User: What is the target?

Advisor: It is a Cdc6 C-terminal domain-containing protein from Halobacteria, possibly just one domain of it.

User: Where is the site, given these sequences?

Target: MKDLTSHGHLTLLAVVASTVADPDSVPLQKQTLCEQYQDLAQATDRGPLGGRTFHNHLAELSMLGILDRTKQNEGRAGGIYYEYEVDVPLDAALSTLENLHMSDELDLDSLRENARENGLL

Starting minibinder: MKKKKKKKEDEFLEAMARIYIALLYLSGIDLEDYEETFNYLKENFPDERELEFFKEELEKVLKKIKKQ

The predicted pose of the binder on its target:
């Protein structure tokens, strides 16, 4: 079995896991997703990449139609920021990640069960 | 679900193919190198039926990348 776990895989998993953990907070800010990604990278003994690489991964997933990126304006603070949500069937994203033979330390079975319990599947 | 003119299994496989191809792209694979790309696909999706969906989705993904 090949361990094909990459930072791109962990980026998508971070979005999926964050969605399952708190569906009512979707769409999610990059900071929230980066924190989840860093936890996943650490759990799989990978040195997390810098924020620019993570940001690029989110942008690429959005360009390719895997995520929907929404531009937000804080108004009073004047800042522009982006929020993300999964734009493919969640079951397809889970199945793809499950087929990739990712690290056993990533408990995808529990993630799928939680998604089912929350009515996301 | 809204695409009743396709089988639901076909829509699921199309989504999986697009997701996997996107992940190959994030990993630095040159998607225009078809031999290398299909070798990765065969390792994870050895079913010939799945490979046909991946060939179709690869072309769509390449078009999106080239329009960047």
């Amino acid at each position: 079995m090949k361990d094909l776990t990459s930072h791109g895989h962990l980026t998508l998993l971070a979005v999926v896991a964050s969605t399952v953990a708190d569906p009512d907070s979707v769409p999610l800010q990059k900071q929230t997703l980066c924190e989840q990604y860093q936890d996943l990278a650490q759990a799989t003994d990978r040195g997390p990449l810098g924020g620019r690489t993570f940001h690029n991964h989110l942008a690429e997933l959005s360009m390719l139609g895997i995520l929907d990126r929404t531009k937000q304006n804080e108004g009073r603070a004047g800042g522009i920021y982006y929020e993300y949500e999964v734009d493919v069937p969640l079951d397809a994203a889970l199945s793809t990640l499950e087929n990739l033979h990712m690290s056993d330390e990533l408990d995808l079975d529990s993630l799928r069960e939680n998604a089912r319990e929350n009515g996301l599947l | 679900m809204k695409k009743k003119k396709k089988k639901k299994e076909d829509e699921f496989l199309e989504a999986m193919a697009r997701i996997y191809i996107a992940l190959l792209y994030l990993s630095g694979i040159d998607l225009e190198d078809y031999e290398e790309t299909f070798n990765y696909l065969k390792e994870n999706f050895p079913d010939e039926r799945e490979l046909e969906f991946f060939k179709e989705e690869l072309e769509k993904v390449l078009k999106k990348i080239k329009k960047q």

Advisor: The site includes the target's helical Gly8, His9, Leu12, His57, Glu60, Leu61, Leu64, Ala92 and Thr96, with Ile66, Val88, Pro89 and Leu100 in loops. The binder lays helix 1 across it, and the end of helix 3 meets target Met63 and Leu64. All structures and binding outcomes here are computed predictions, not measurements.

User: What does M16T/I19Q/L26Y/F45Y do to the starting design, our parent?

Advisor: It is predicted to be very harmful, and no reliable pose emerges. In the parent, Ile19 sits among target Ile66, Val88, Ala92, Ala93 and Thr96, while Leu26 lies against target Gly8, His57, Glu60 and Leu61. Polar glutamine and bulky tyrosine may suit these spots badly, though neither is tested alone.

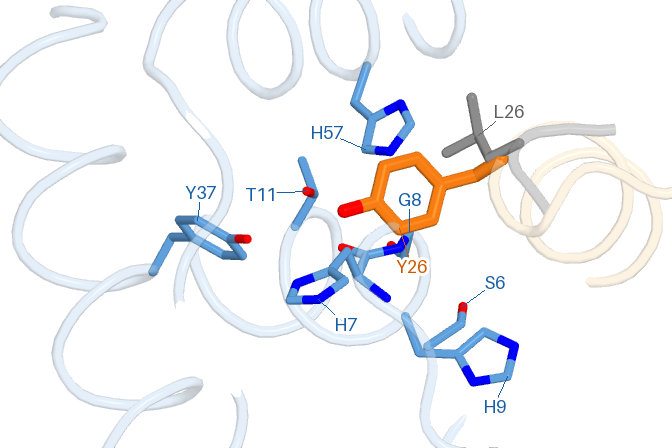
L26Y near target Gly8, His9 and His57, laid onto the parent's pose, with the old side chain gray, the new orange and target residues blue. The close-ups each come from a single predicted structure, whose polar contacts are dashed; the text counts only contacts that most of the models share.

User: What about Y20Q/L23P/L26D/E43I?

Advisor: This variant is a far poorer predicted binder, with no dependable pose. The parent's Leu23 rests on target His9 and Leu12. Proline there could disrupt helix 1, and Asp26 would bring a negative charge near target Glu60.

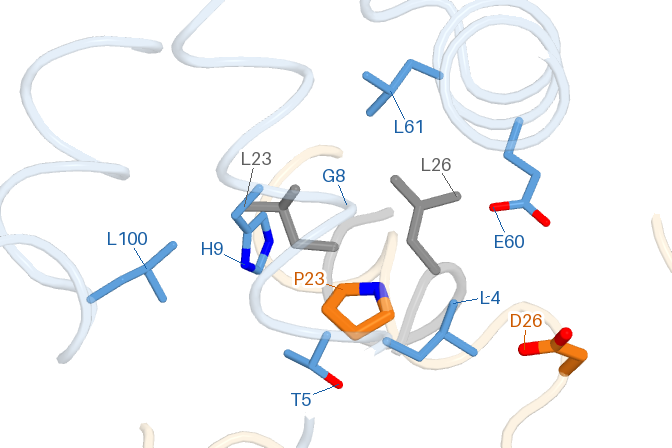
L23P and L26D with target Gly8, His9, Glu60 and Leu61.

User: And F12G/R18M/L23S/V61F?

Advisor: The set is predicted to be severely harmful, leaving the binder's placement uncertain. Glycine removes the ring that covers target Asp91 and Ala92, and serine offers target His9 and Leu12 much less than leucine does. Lost hydrophobic surface is a plausible cause.

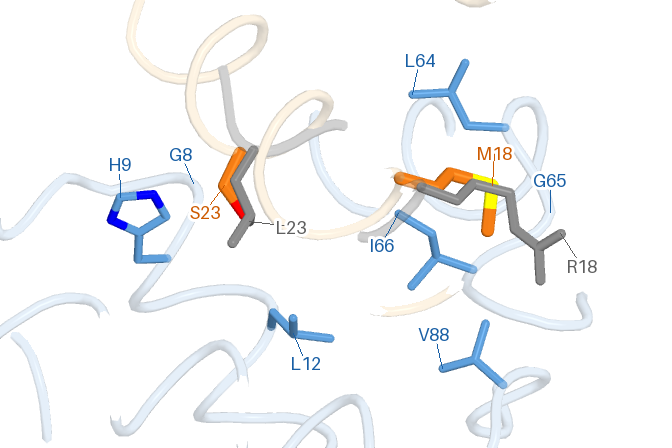
L23S and R18M with target His9, Leu12 and Ile66.

User: How does F12L/R18S/E43A/Q68M fare?

Advisor: It is predicted to be harmless but no improvement, so the parent stays. Leucine covers target Asp91 and Ala92 as phenylalanine does. Ser18 only grazes target Ile66, where arginine makes firmer contact, while Met68 settles against target Glu60, Met63 and Leu64. Gains and losses may cancel.

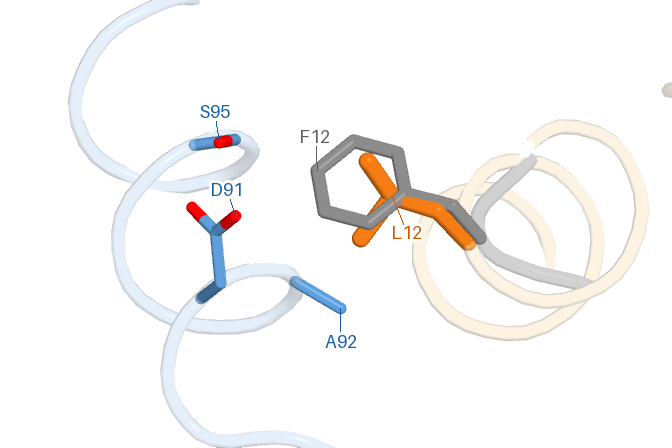
F12L with target Asp91, Ala92 and Ser95.

User: What happens with I19L/L23E/E43R/Q68T?

Advisor: The result is a poorer predicted binder. Leu19 loses target Ala93. Glu23 hydrogen-bonds to target His9 and reaches Leu100, but gives up target Leu12. The new bond may not repay the cost of putting a charge in partly hydrophobic surroundings.

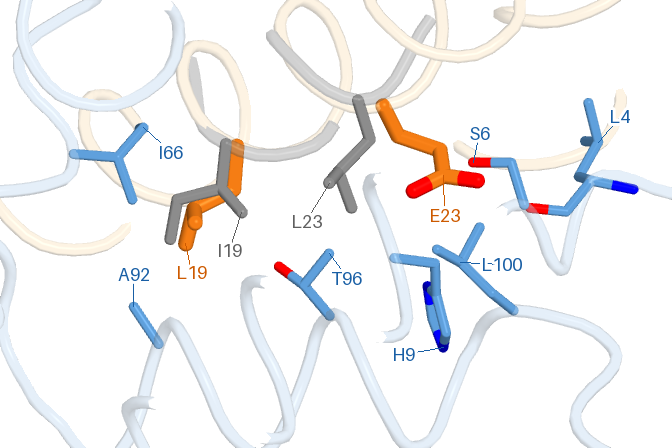
I19L and L23E with target His9, Ile66, Ala92 and Leu100.

User: What is the prediction for F12Y/R18K/E35V/I65K?

Advisor: Together they are predicted to be very harmful. Tyr12 keeps the old contacts and adds a hydrogen bond to target Ser95, but Lys18 only brushes target Leu64 and Ile66. Lys65 largely abandons isoleucine's packing on target Met63 and Leu64, perhaps because a charged side chain suits that greasy patch poorly.

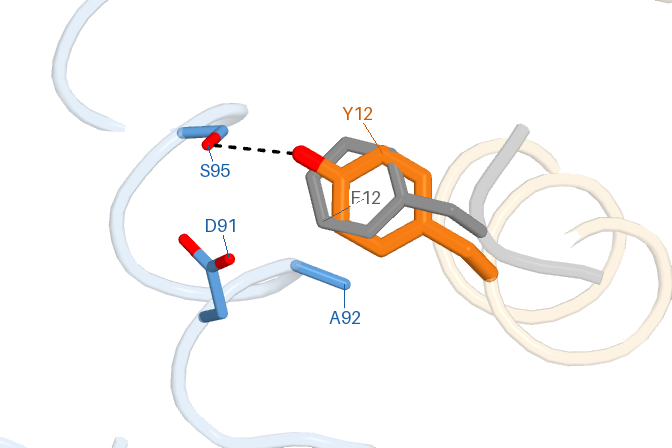
F12Y with target Asp91, Ala92 and Ser95.

User: And I19L/V61I/Q68H?

Advisor: This makes a poorer predicted binder. Leu19 keeps isoleucine's partners and adds target Leu12, Ile61 reaches target Leu64, and His68 meets target Met63. Binder Lys64 slips off target Leu64, but otherwise the contacts do little to explain the decline.

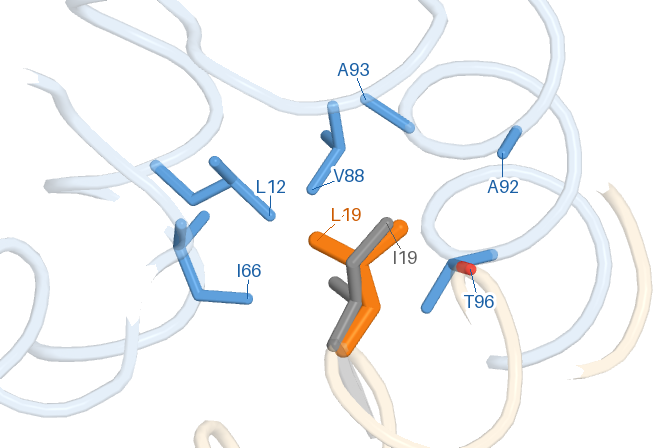
I19L with target Leu12, Ile66, Val88, Ala92, Ala93 and Thr96.

User: What does A15H/Y20M/N44H/Q68W do?

Advisor: Its predicted effect is harmless, with no gain, and the parent is retained. His15 still lies on target Pro89, and Met20 keeps target Leu100 while adding Thr96. His44 hydrogen-bonds to the backbone of target Asn99, and Trp68 meets target Glu60 and Met63. These positions appear to allow some variety.

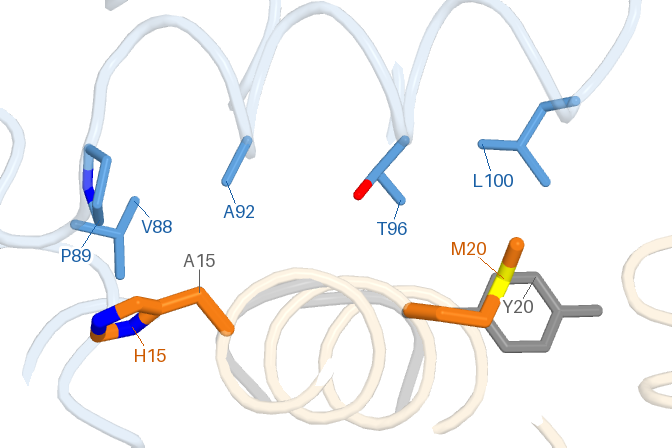
A15H and Y20M with target Pro89, Thr96 and Leu100.

User: How about A15L/R18Y/L26I/V61E?

Advisor: That is a much poorer predicted binder. Ile26 loses target His57, and Tyr18 trades target Ile66 for Leu64. Leu15 adds target Ala92, yet binder Met16, Ile19 and Tyr25 each lose contact with part of the site. The altered shapes may keep helix 1 from seating well.

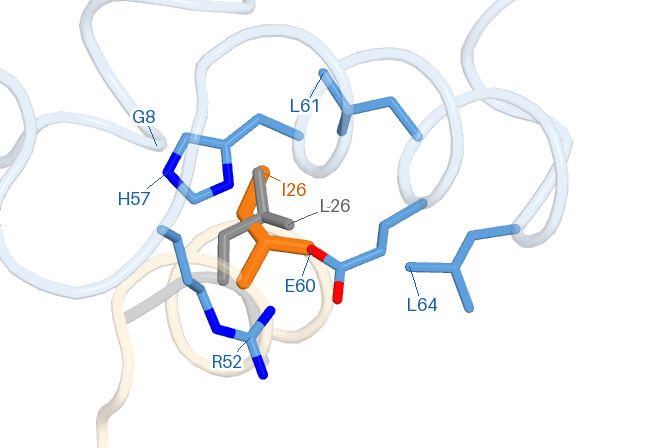
L26I with target Gly8, His57, Glu60 and Leu61.

User: What comes of Y20F/Y25I/L26P/F45Q?

Advisor: They are predicted to be strongly harmful. Phe20 keeps target Leu100, but Pro26 loses target Glu60 and Leu61, and Ile25 scarcely reaches the target's Glu60, where tyrosine rests. Proline's short ring and missing backbone hydrogen-bond donor could both loosen this end of the helix.

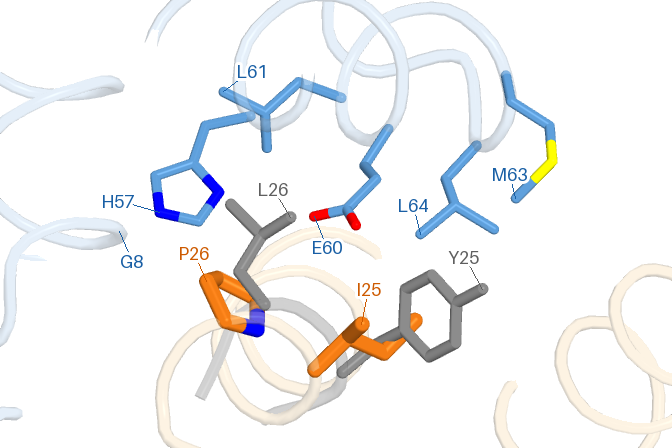
L26P and Y25I with target Gly8, His57, Glu60 and Leu61.

User: And F12L/P46K/E50T/F54M?

Advisor: This combination is predicted to be helpful and becomes the parent. Leu12 preserves packing on target Asp91 and Ala92, and the other substituted positions make no lasting target contact. Binder Val61 now engages target Leu64, while the hydrogen bond from binder Ser27 to target Ser6 disappears. F12L also occurs in a neutral variant, so the gain may come from changes within the binder's fold, but the contacts cannot settle it.

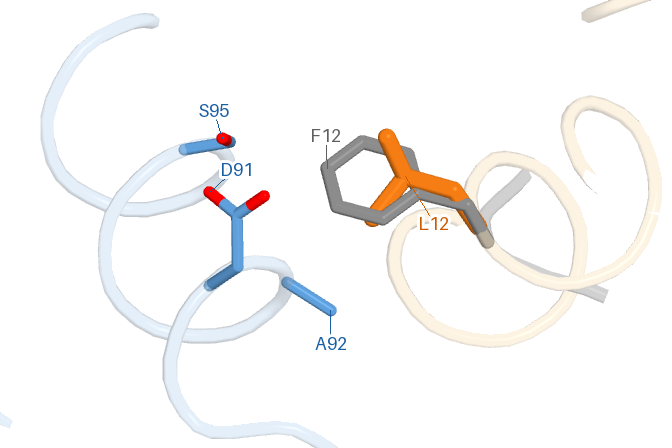
F12L with target Asp91, Ala92 and Ser95.

User: On that parent, what does A15Q/R18K/Y25V/L58I do?

Advisor: It gives a poorer predicted binder. Gln15 stays on target Pro89, and Lys18 touches target Gly65 as well as Ile66. However, the parent's Tyr25 spans target Glu60 and Leu64, whereas valine reaches only the latter, and binder Val61 loses its contact. Reduced coverage here may contribute.

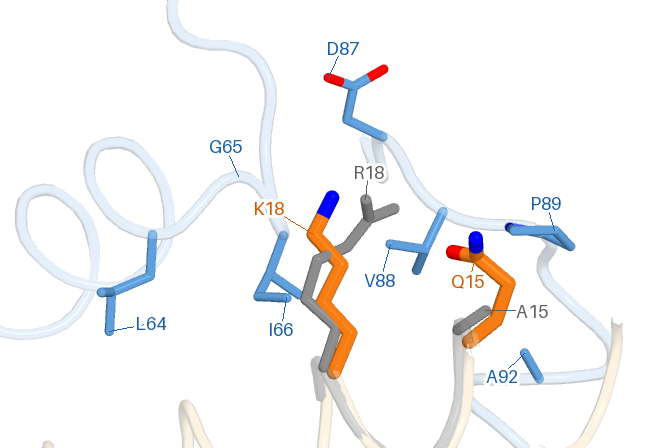
R18K and A15Q with target Gly65, Ile66 and Pro89.

User: What about M16T/A22W/L23Q/Y25V?

Advisor: These are predicted to be very harmful. Trp22 extends beyond alanine's partners, target Leu64 and Ile66, to Gly8, His9, Leu12 and Leu61, and Gln23 hydrogen-bonds to target His9 but loses Leu12. Meanwhile Thr16 and Val25 lose their packing, and binder Ile19 leaves target Val88 and Ala93. The large ring may prop the helix away from the surface.

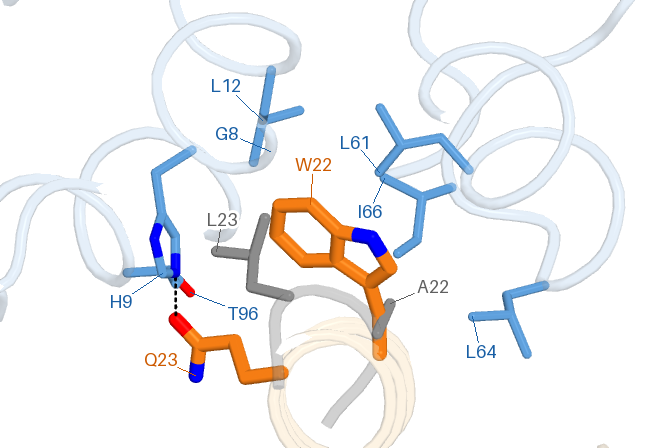
A22W and L23Q with target His9, Leu12, Leu64 and Ile66.

User: How does R18K/E36A/F38V compare?

Advisor: It is a better predicted binder and is carried forward as the parent. Lys18 lies along target Gly65 and Ile66, where arginine meets only Ile66. Ala36 and Val38, in helix 2, have no stable target contact. Since R18K also appears in poorer variants, it cannot take the credit alone, and changes within the binder may matter.

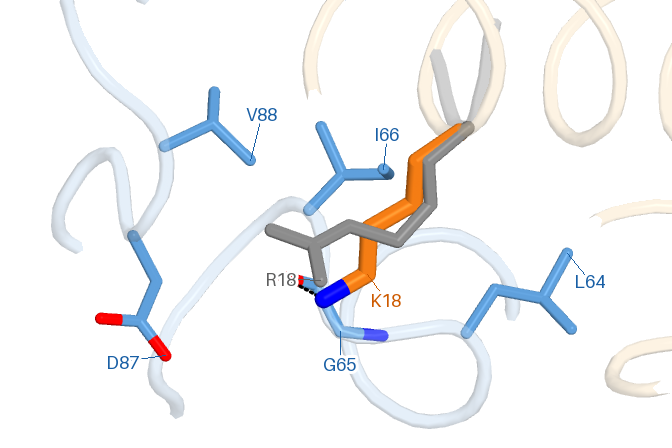
R18K with target Leu64, Gly65 and Ile66.

User: What follows from A15G/K18E/I19F/Y25F?

Advisor: A far poorer predicted binder results. Phe19 reaches target Leu12, Val16 and Leu97, among others, but leaves Val88 and Ala92. Gly15 loses target Pro89, Glu18 shifts from target Gly65 and Ile66 to Val88, and binder Ala22 loses target Leu64. Phe25 retains tyrosine's partners. A ring at position 19 may displace the helix, and glycine may destabilize it.

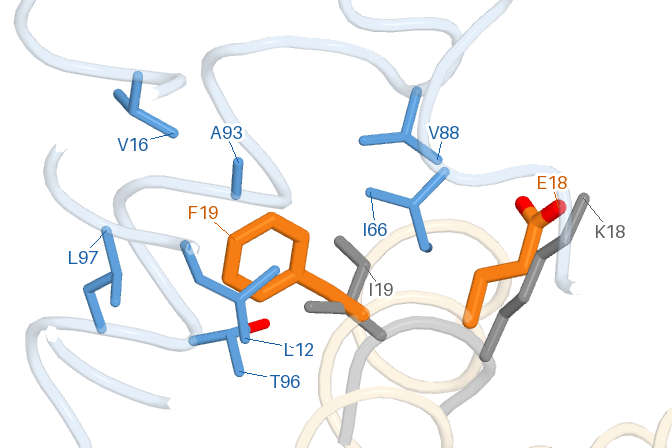
I19F and K18E with target Leu12, Val16, Ile66, Val88 and Leu97.

User: And M16R/I19N/Y20F/L23K?

Advisor: The predicted effect is severely harmful, and no trustworthy pose is found. The parent's Met16, Ile19 and Leu23 form a nonpolar stripe running from target Ala92 to Leu12. Burying charged or polar replacements there would probably cost too much in lost interactions with water.

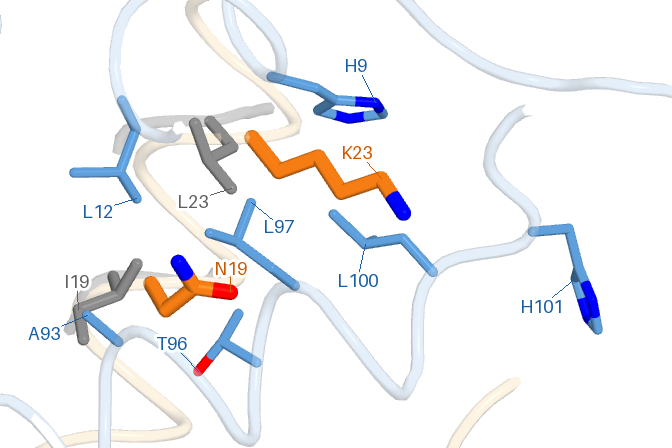
I19N and L23K with target His9, Leu12, Ala93 and Thr96, laid onto the parent's pose.

User: What does A15Q/A17F/K67N do?

Advisor: It is predicted to be very harmful. Gln15 touches target Pro89 as alanine does, and positions 17 and 67 make no consistent target contact before or after. Binder Val61 loses target Leu64 and Tyr20 gains target Thr96, which hardly explains so large a drop.

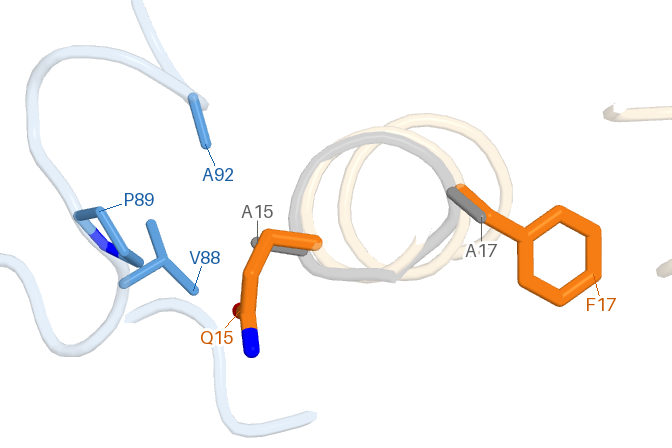
A15Q and A17F with target Val88, Pro89 and Ala92.

User: How about L12A/I19L/L23K/Y25N?

Advisor: This is a much poorer predicted binder, without a convincing pose. Ala12 and Asn25 shrink the side chains that cover target Ala92 and Leu64 respectively, while Lys23 would place a charge by target Leu12. Packing probably suffers along the whole helix.

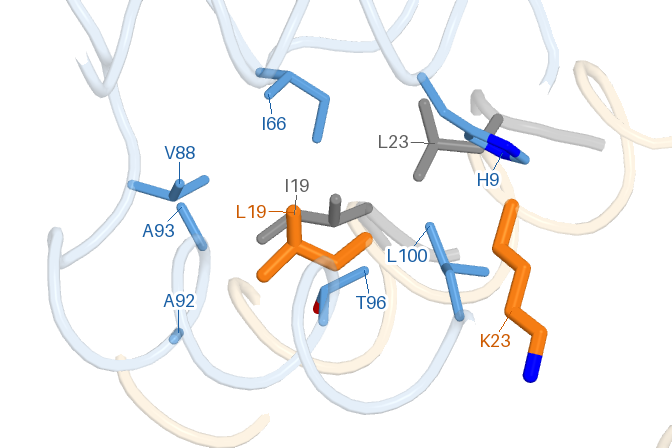
I19L and L23K with target His9, Val88, Ala92 and Thr96.

User: And A15Q/I21V/Y25V?

Advisor: The variant is predicted to be strongly harmful. Gln15 keeps target Pro89, position 21 stays off the interface, and Val25 holds target Leu64 but loses Glu60. Every variant with A15Q or Y25V is a poorer predicted binder, though neither is isolated, and these small contact changes leave the size of the loss unexplained.

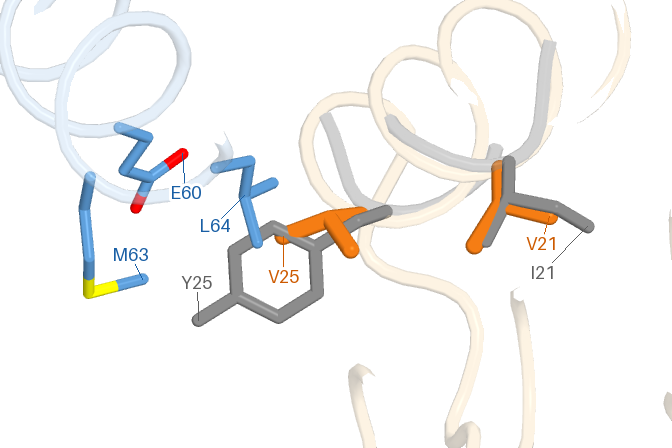
Y25V and I21V with target Glu60, Met63 and Leu64.

User: Which design is best overall?

Advisor: The best carries F12L/R18K/E36A/F38V/P46K/E50T/F54M. It is a better predicted binder than the start, with a confidently modelled interface.

Final sequence: MKKKKKKKEDELLEAMAKIYIALLYLSGIDLEDYEATVNYLKENFKDERTLEFMKEELEKVLKKIKKQ

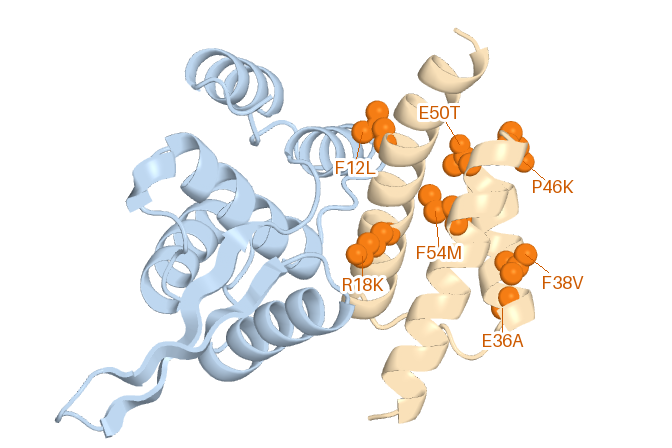
The final complex, with the target pale blue, the binder pale orange and side chains that differ from the start as orange spheres.

User: What does this target want from a binder?

Advisor: The predictions favor an unbroken helix with a closely fitting hydrophobic face. At its center are Ile19 against target Val88, Ala92, Ala93 and Thr96, Leu23 against target His9 and Leu12, and Leu26 against target Gly8, His57, Glu60 and Leu61. They also favor Met16 by target Ala92, small Ala22 over target Leu64 and Ile66, and Tyr25 across target Glu60 and Leu64. Every variant that changes any of these fares worse, although always with other substitutions present.

Around that core, position 12 accepts leucine or phenylalanine, position 18 lysine or arginine, position 20 tyrosine or methionine, and position 15 alanine or histidine. In helix 3, nonpolar residues at 61 and 65 appear to suit the target's Met63 and Leu64 patch.

The predictions disfavor proline or glycine in helix 1, polar or charged residues at 16, 19, 23 and 26, large rings at 19 and 22, glutamine at 15 and short side chains at 25. Extra contacts alone do not ensure better predicted binding, and both improved variants mostly alter positions outside the interface while leaving the core intact.